Mutations in a minibinder designed against a bacterial cupin domain

The target was an (S)-ureidoglycine aminohydrolase cupin domain-containing protein from Gammaproteobacteria.

Target sequence: MPVTIDKVVAFSHHPLAPTASEPPPERRFEGTPKQGTANYFTDSTRQLDAGFWESEPGKWHAVSERNEFCYILEGHVRIADEQGNSKDFRKGDAFMIPYGFKGTWQILEFTKKYYVIFVPESR

Starting binder sequence: SVIKEQRKAYKKILKELKELLKRVEKEGSKGITEEDIKKVREKIREYKDKFGANYNYDVLLAYYNKLKKAFNR

All structures and binding outcomes described here were predicted computationally, not measured.

The first variant carried E46->D and A53->P. Binder E46 had no steady target contact, and A53, in a binder loop, only grazed target T37, R66 and I117. Predicted binding was greatly improved, and this variant replaced the starting design as the template, the best design so far. D46 still made no steady contact, whereas P53 packed against target N39, Y115 and I117 and formed a backbone hydrogen bond to target R66. The proline ring probably added nonpolar contact and stiffened the loop, although the pair was not separated here.

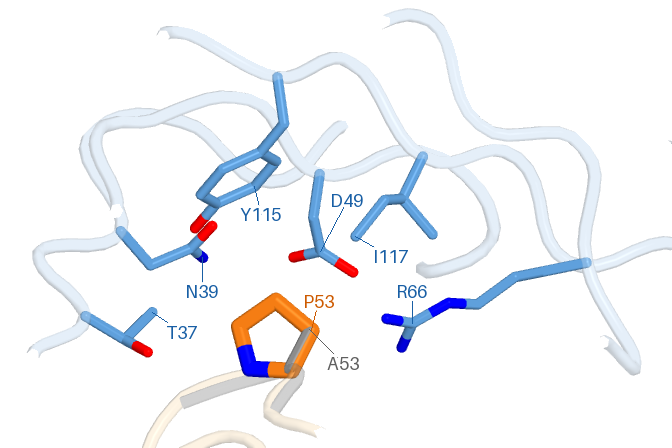
A53->P near target N39, R66, Y115 and I117, with the old side chain in gray, the new one in orange and target residues in blue. Here and below, any dashes link polar atoms that lie close in one sampled model; some don't hold up in repeat predictions, and the text doesn't count them.

P53->E and N54->D were then combined, replacing the proline and its loop neighbor, which rested on target S21. The pair was predicted to impair binding severely. No reliable binding pose emerged, so the new contacts were unknown. Losing the ring and adding two negative charges near target D49 could both have contributed.

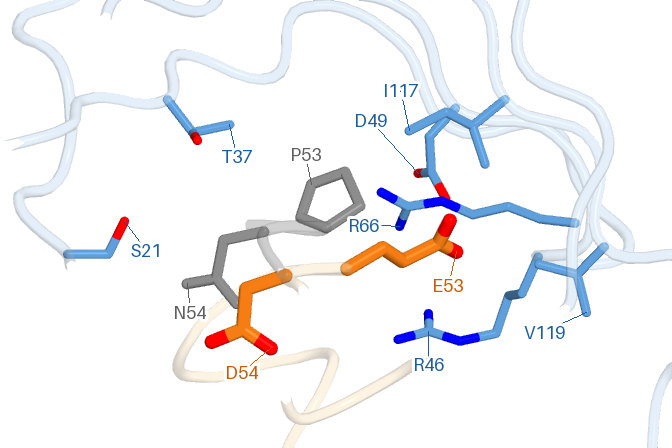
P53->E and N54->D near target S21, T37, D49 and R66.

Y55->V replaced a tyrosine at the start of binder helix 3 that lay against target W53 and W60. This mutation was expected to help and was carried into the template. V55 packed on target S21, while binder R7 and D46 gained salt bridges to target E26 and R46, respectively. The smaller side chain may have let the binder settle differently, with the benefit arising elsewhere in the interface.

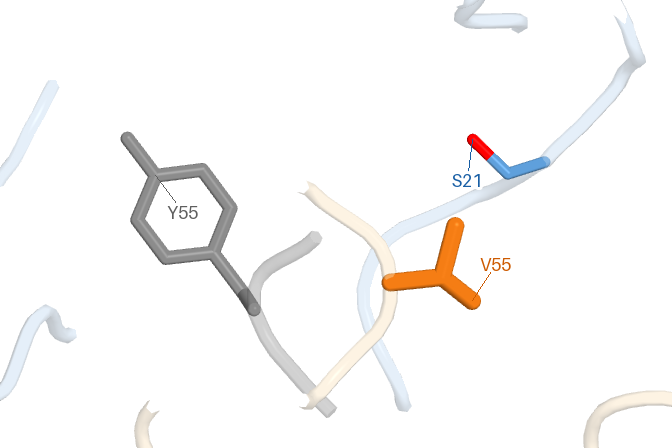
Y55->V near target S21, with the old binder laid onto the new pose.

Another variant combined D46->P, K48->I and N54->S. Binder D46 and K48 had formed salt bridges with target R46 and D49, while N54 hydrogen-bonded to target T37 and packed on target W53. Predicted binding was sharply reduced. The pose shifted, P46 and I48 had no steady contacts, and S54 made a backbone hydrogen bond to target R66. Two lost charge pairs, a proline within helix 2 and the altered loop were all plausible causes.

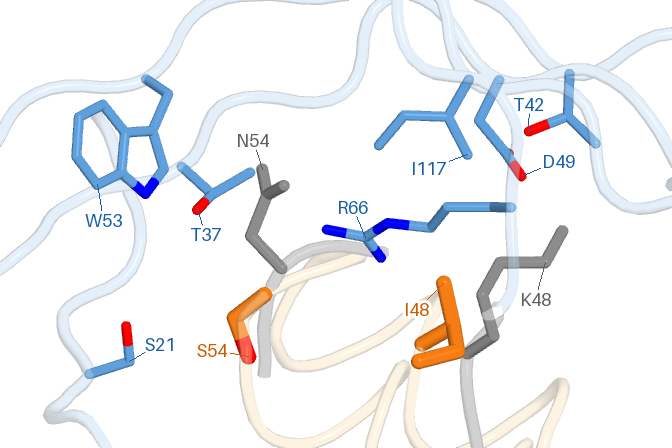
N54->S and K48->I near target T37, D49, W53 and R66.

K48->R, D58->Y and A62->H changed the binder lysine paired with target D49, an aspartate against target V63 and R66, and an alanine against target E65. Together they were expected to hurt. R48 kept the salt bridge but approached the like-charged target R46, Y58 packed on target R66 and I117, and H62 hydrogen-bonded to target E65. The pose moved and salt bridges to target E26 and R46 were lost, perhaps because three larger side chains did not fit at once.

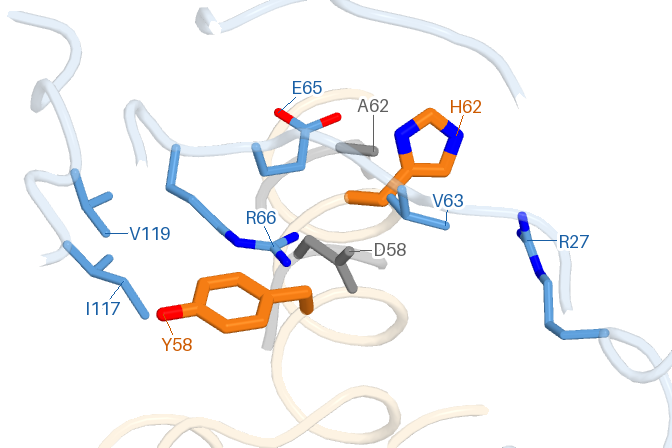
D58->Y and A62->H near target V63, E65, R66 and I117.

L61->Q, Y64->K and N72->T all fell in binder helix 3. Of the original residues, only L61 had steady contacts, with target E65 and V119. Predicted binding was essentially unchanged, and the template was retained. Q61 still touched target V119, K64 formed a salt bridge with target E121, and T72 made no steady contact. The new charge pair may have been offset by the loss of two salt bridges to target R46.

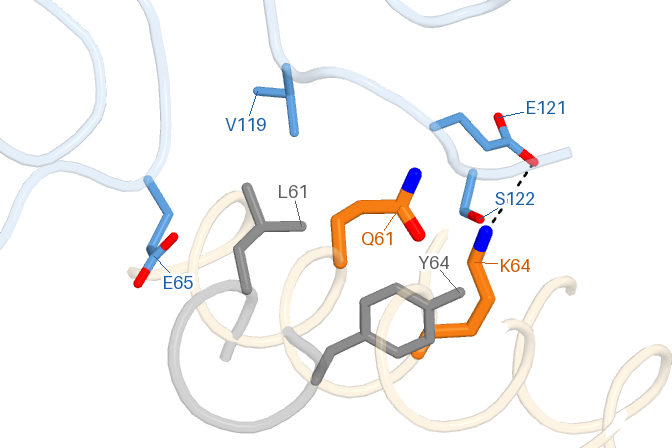
L61->Q and Y64->K near target E65, V119 and E121.

P53->S was tested alone. The proline had packed on target N39, D49, Y115 and I117, with its backbone bonded to target R66. The mutation was predicted to impair binding strongly. S53 offered a hydrogen bond to target R66 but none of the packing, and binder N54 lost its contacts with target T37 and W53. This suggested that the ring both filled the site and positioned its neighbor.

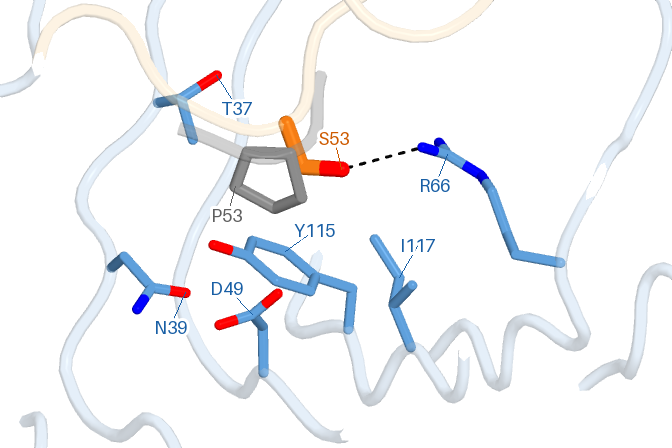
P53->S near target N39, D49, R66, Y115 and I117.

The next variant contained E5->K, D46->E and A62->S. Binder E5 had no steady contact, D46 paired with target R46, and A62 lay on target E65. Predicted binding was reduced. K5 remained away from the target and S62 kept the alanine's contact, but E46 only brushed target R46. Binder R7 also switched from target E26 to E22, coming near the like-charged target R28. These electrostatic changes may explain the decline, though no single mutation could be blamed.

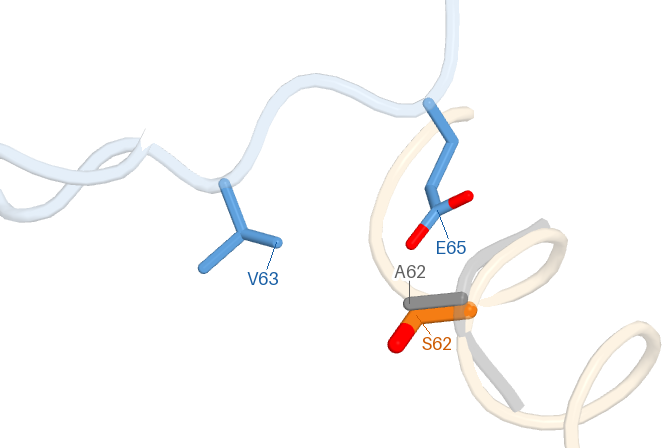
A62->S near target V63 and E65.

A62->N was paired with K68->R. The alanine had touched target E65, and the lysine had bonded to the backbone of target S122 and packed on target R123. The combination was expected neither to help nor to hurt. N62 added a hydrogen bond to target E65, while R68 made only marginal contact with the lysine's former partners, so gain and loss may have canceled.

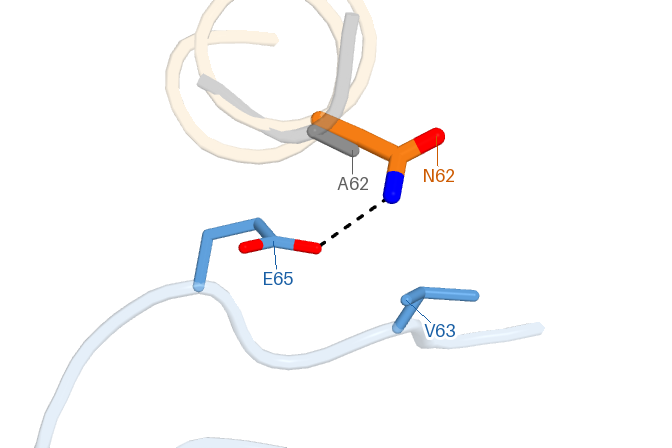
A62->N near target V63 and E65.

I3->V, R7->Y and L61->I were introduced together. Binder I3 had rested on target S21 and E22, R7 had touched target P25 and paired with target E26, and L61 had packed on target E65 and V119. Predicted binding fell steeply. V3 and I61 kept those partners, and Y7 packed on target P24 and P25, exchanging the salt bridge for a hydrogen bond. These modest contact changes did not account for so large a drop.

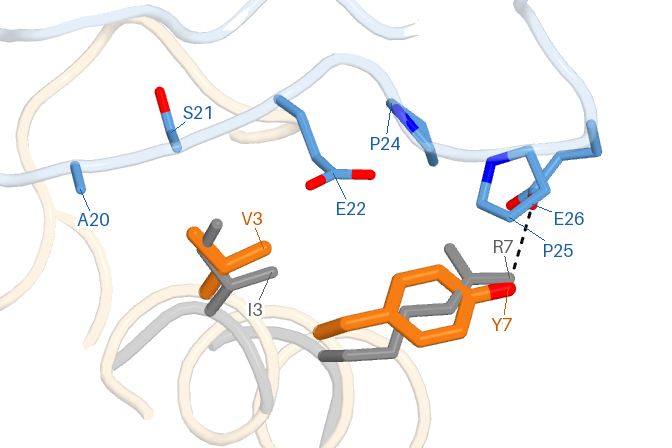
R7->Y and I3->V near target S21, E22, P24, P25 and E26.

N54->H altered only the loop asparagine that bonded to target T37 and packed on target W53. It was expected to hurt considerably. H54 lost both contacts and lay on target S21 instead, and the contacts of binder helix 1 rearranged. Since the variants containing aspartate or serine here also fared poorly, the size and neutral amide of asparagine appeared to suit this position.

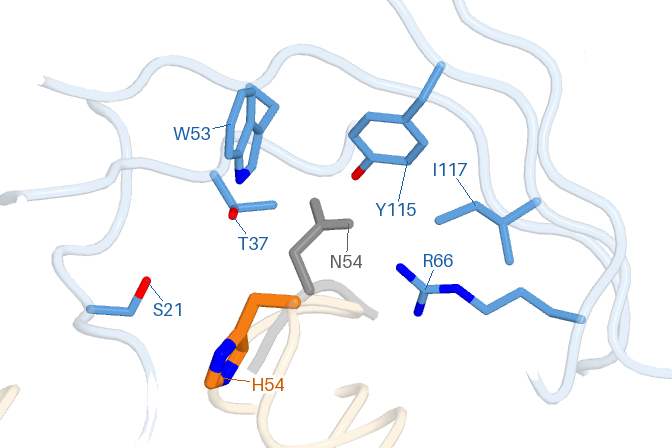
N54->H near target S21, T37 and W53.

R45->M replaced a binder arginine that packed on target R46 and formed a salt bridge with target E121. It was predicted to impair binding. M45 kept the packing and made a backbone hydrogen bond to target R46, but could not pair with target E121. Binder N54 also lost its bond to target T37, so the cost may have extended beyond the missing charge.

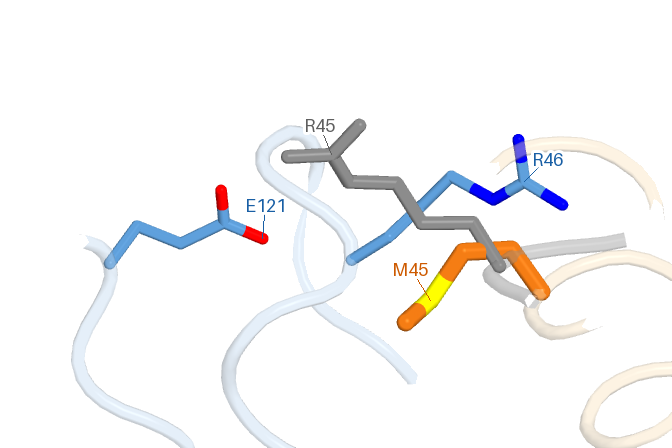
R45->M near target R46 and E121.

R7->K exchanged the binder arginine that contacted target P25 and E26 for another basic residue. Predicted binding stayed about the same. K7 formed a salt bridge with target E22 instead, suggesting that either glutamate could serve as a partner.

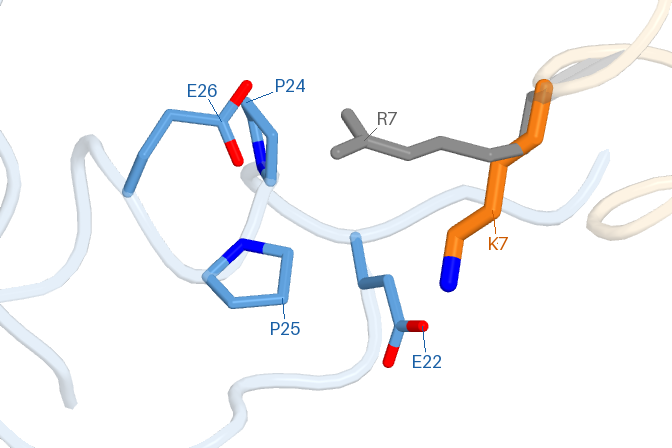
R7->K near target E22, P25 and E26.

I3->H and R7->I changed the helix 1 residues facing target S21, E22, P25 and E26. The pair was expected to hurt. H3 packed on target A20 and hydrogen-bonded to target E22, but I7 scarcely reached the target. The new bond probably did not compensate for the lost charge pair beside this acidic stretch.

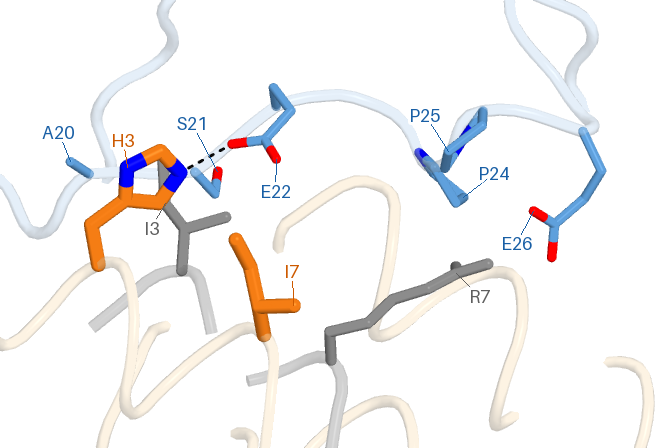
I3->H and R7->I near target A20, E22, P25 and E26.

I3->V and R7->V, at those same contacts, were combined with P53->A, which removed the ring packed on target N39, D49, Y115 and I117. Predicted binding was greatly reduced. V3 lay on target A20 and E22, V7 hardly touched the target, and A53 only grazed it, as in the starting design. Given the serine result, losing the proline was probably a major cause, although the helix 1 mutations may have added to it.

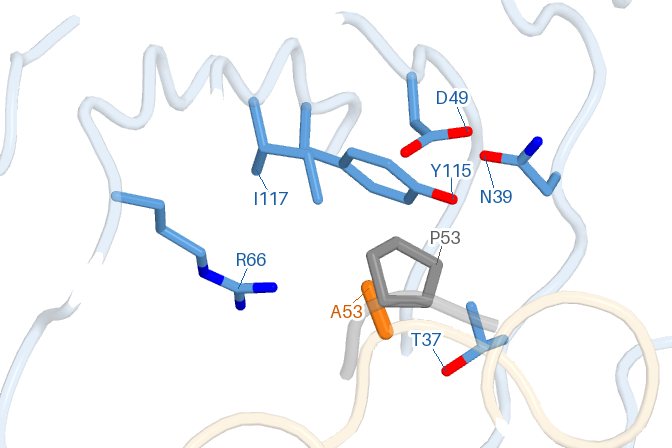
P53->A near target N39, D49, Y115 and I117.

R45->Y, V55->Y and D58->Y replaced binder residues that had contacted, respectively, target R46 and E121, target S21, and target V63 and R66. Predicted binding was improved, and the variant became the template. In a shifted pose, Y45 packed on target R46. The restored Y55 lay among target P23, P24, R27, W60, H61 and V63, hydrogen-bonding to R27 and the backbone of H61. Y58 packed on target V63, R66, I117 and V119 and hydrogen-bonded to target D49.

Broad aromatic packing with polar anchoring probably outweighed the lost salt bridges to target E26 and E121. No tyrosine could be credited alone, and context evidently mattered, since removing Y55 had earlier been favorable and Y58 had appeared in an unfavorable variant.

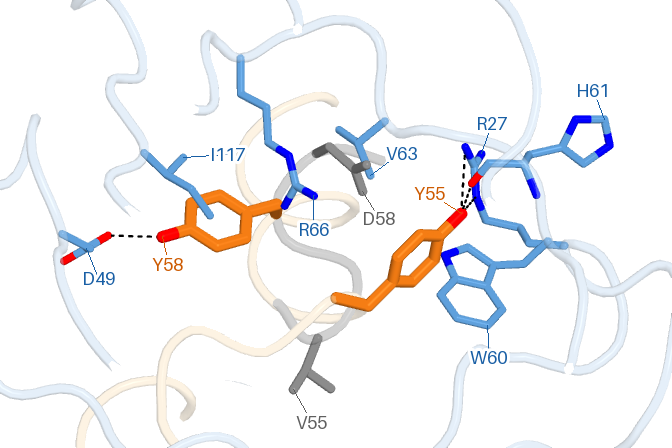
D58->Y and V55->Y near target R27, D49, W60, H61, V63, R66 and I117.

That variant was the best overall, with a confidently modeled interface and far better predicted binding than the starting design. Its net mutations were R45->Y, E46->D, A53->P and D58->Y.

Final binder sequence: SVIKEQRKAYKKILKELKELLKRVEKEGSKGITEEDIKKVREKIYDYKDKFGPNYNYYVLLAYYNKLKKAFNR

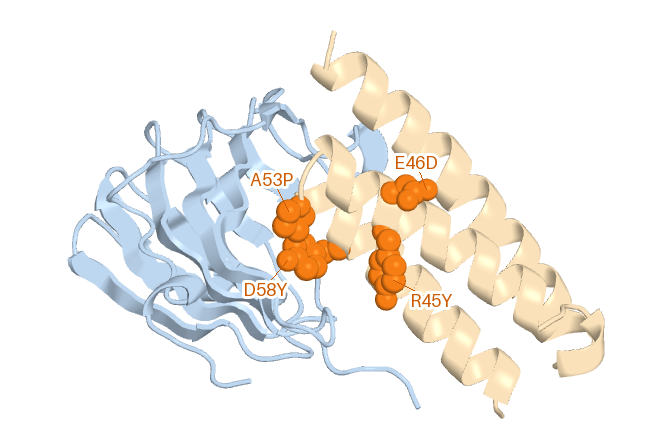
The final complex, with the target in pale blue, the binder in pale orange and side chains that differ from the start as orange spheres.

For this target, the predictions most clearly favored proline at binder position 53, beside target N39 and D49, followed by asparagine at 54. They favored tyrosines at 55 and 58 when introduced together with Y45, covering the target surface around P24, R27 and W60 and the patch formed by V63, R66, I117 and V119. In support, the best design kept binder K48 paired with target D49, and I3, Q6 and Y10 along target A20 to P24.

Arginine and lysine were interchangeable at binder position 7, whereas uncharged residues there appeared only in poorer variants that also altered I3. Extra polar contacts from binder positions 62 and 64 brought no net predicted gain in the combinations tried. The predictions argued against methionine at 45, against proline in helix 2 combined with removal of K48 and N54, and above all against replacing P53 or N54.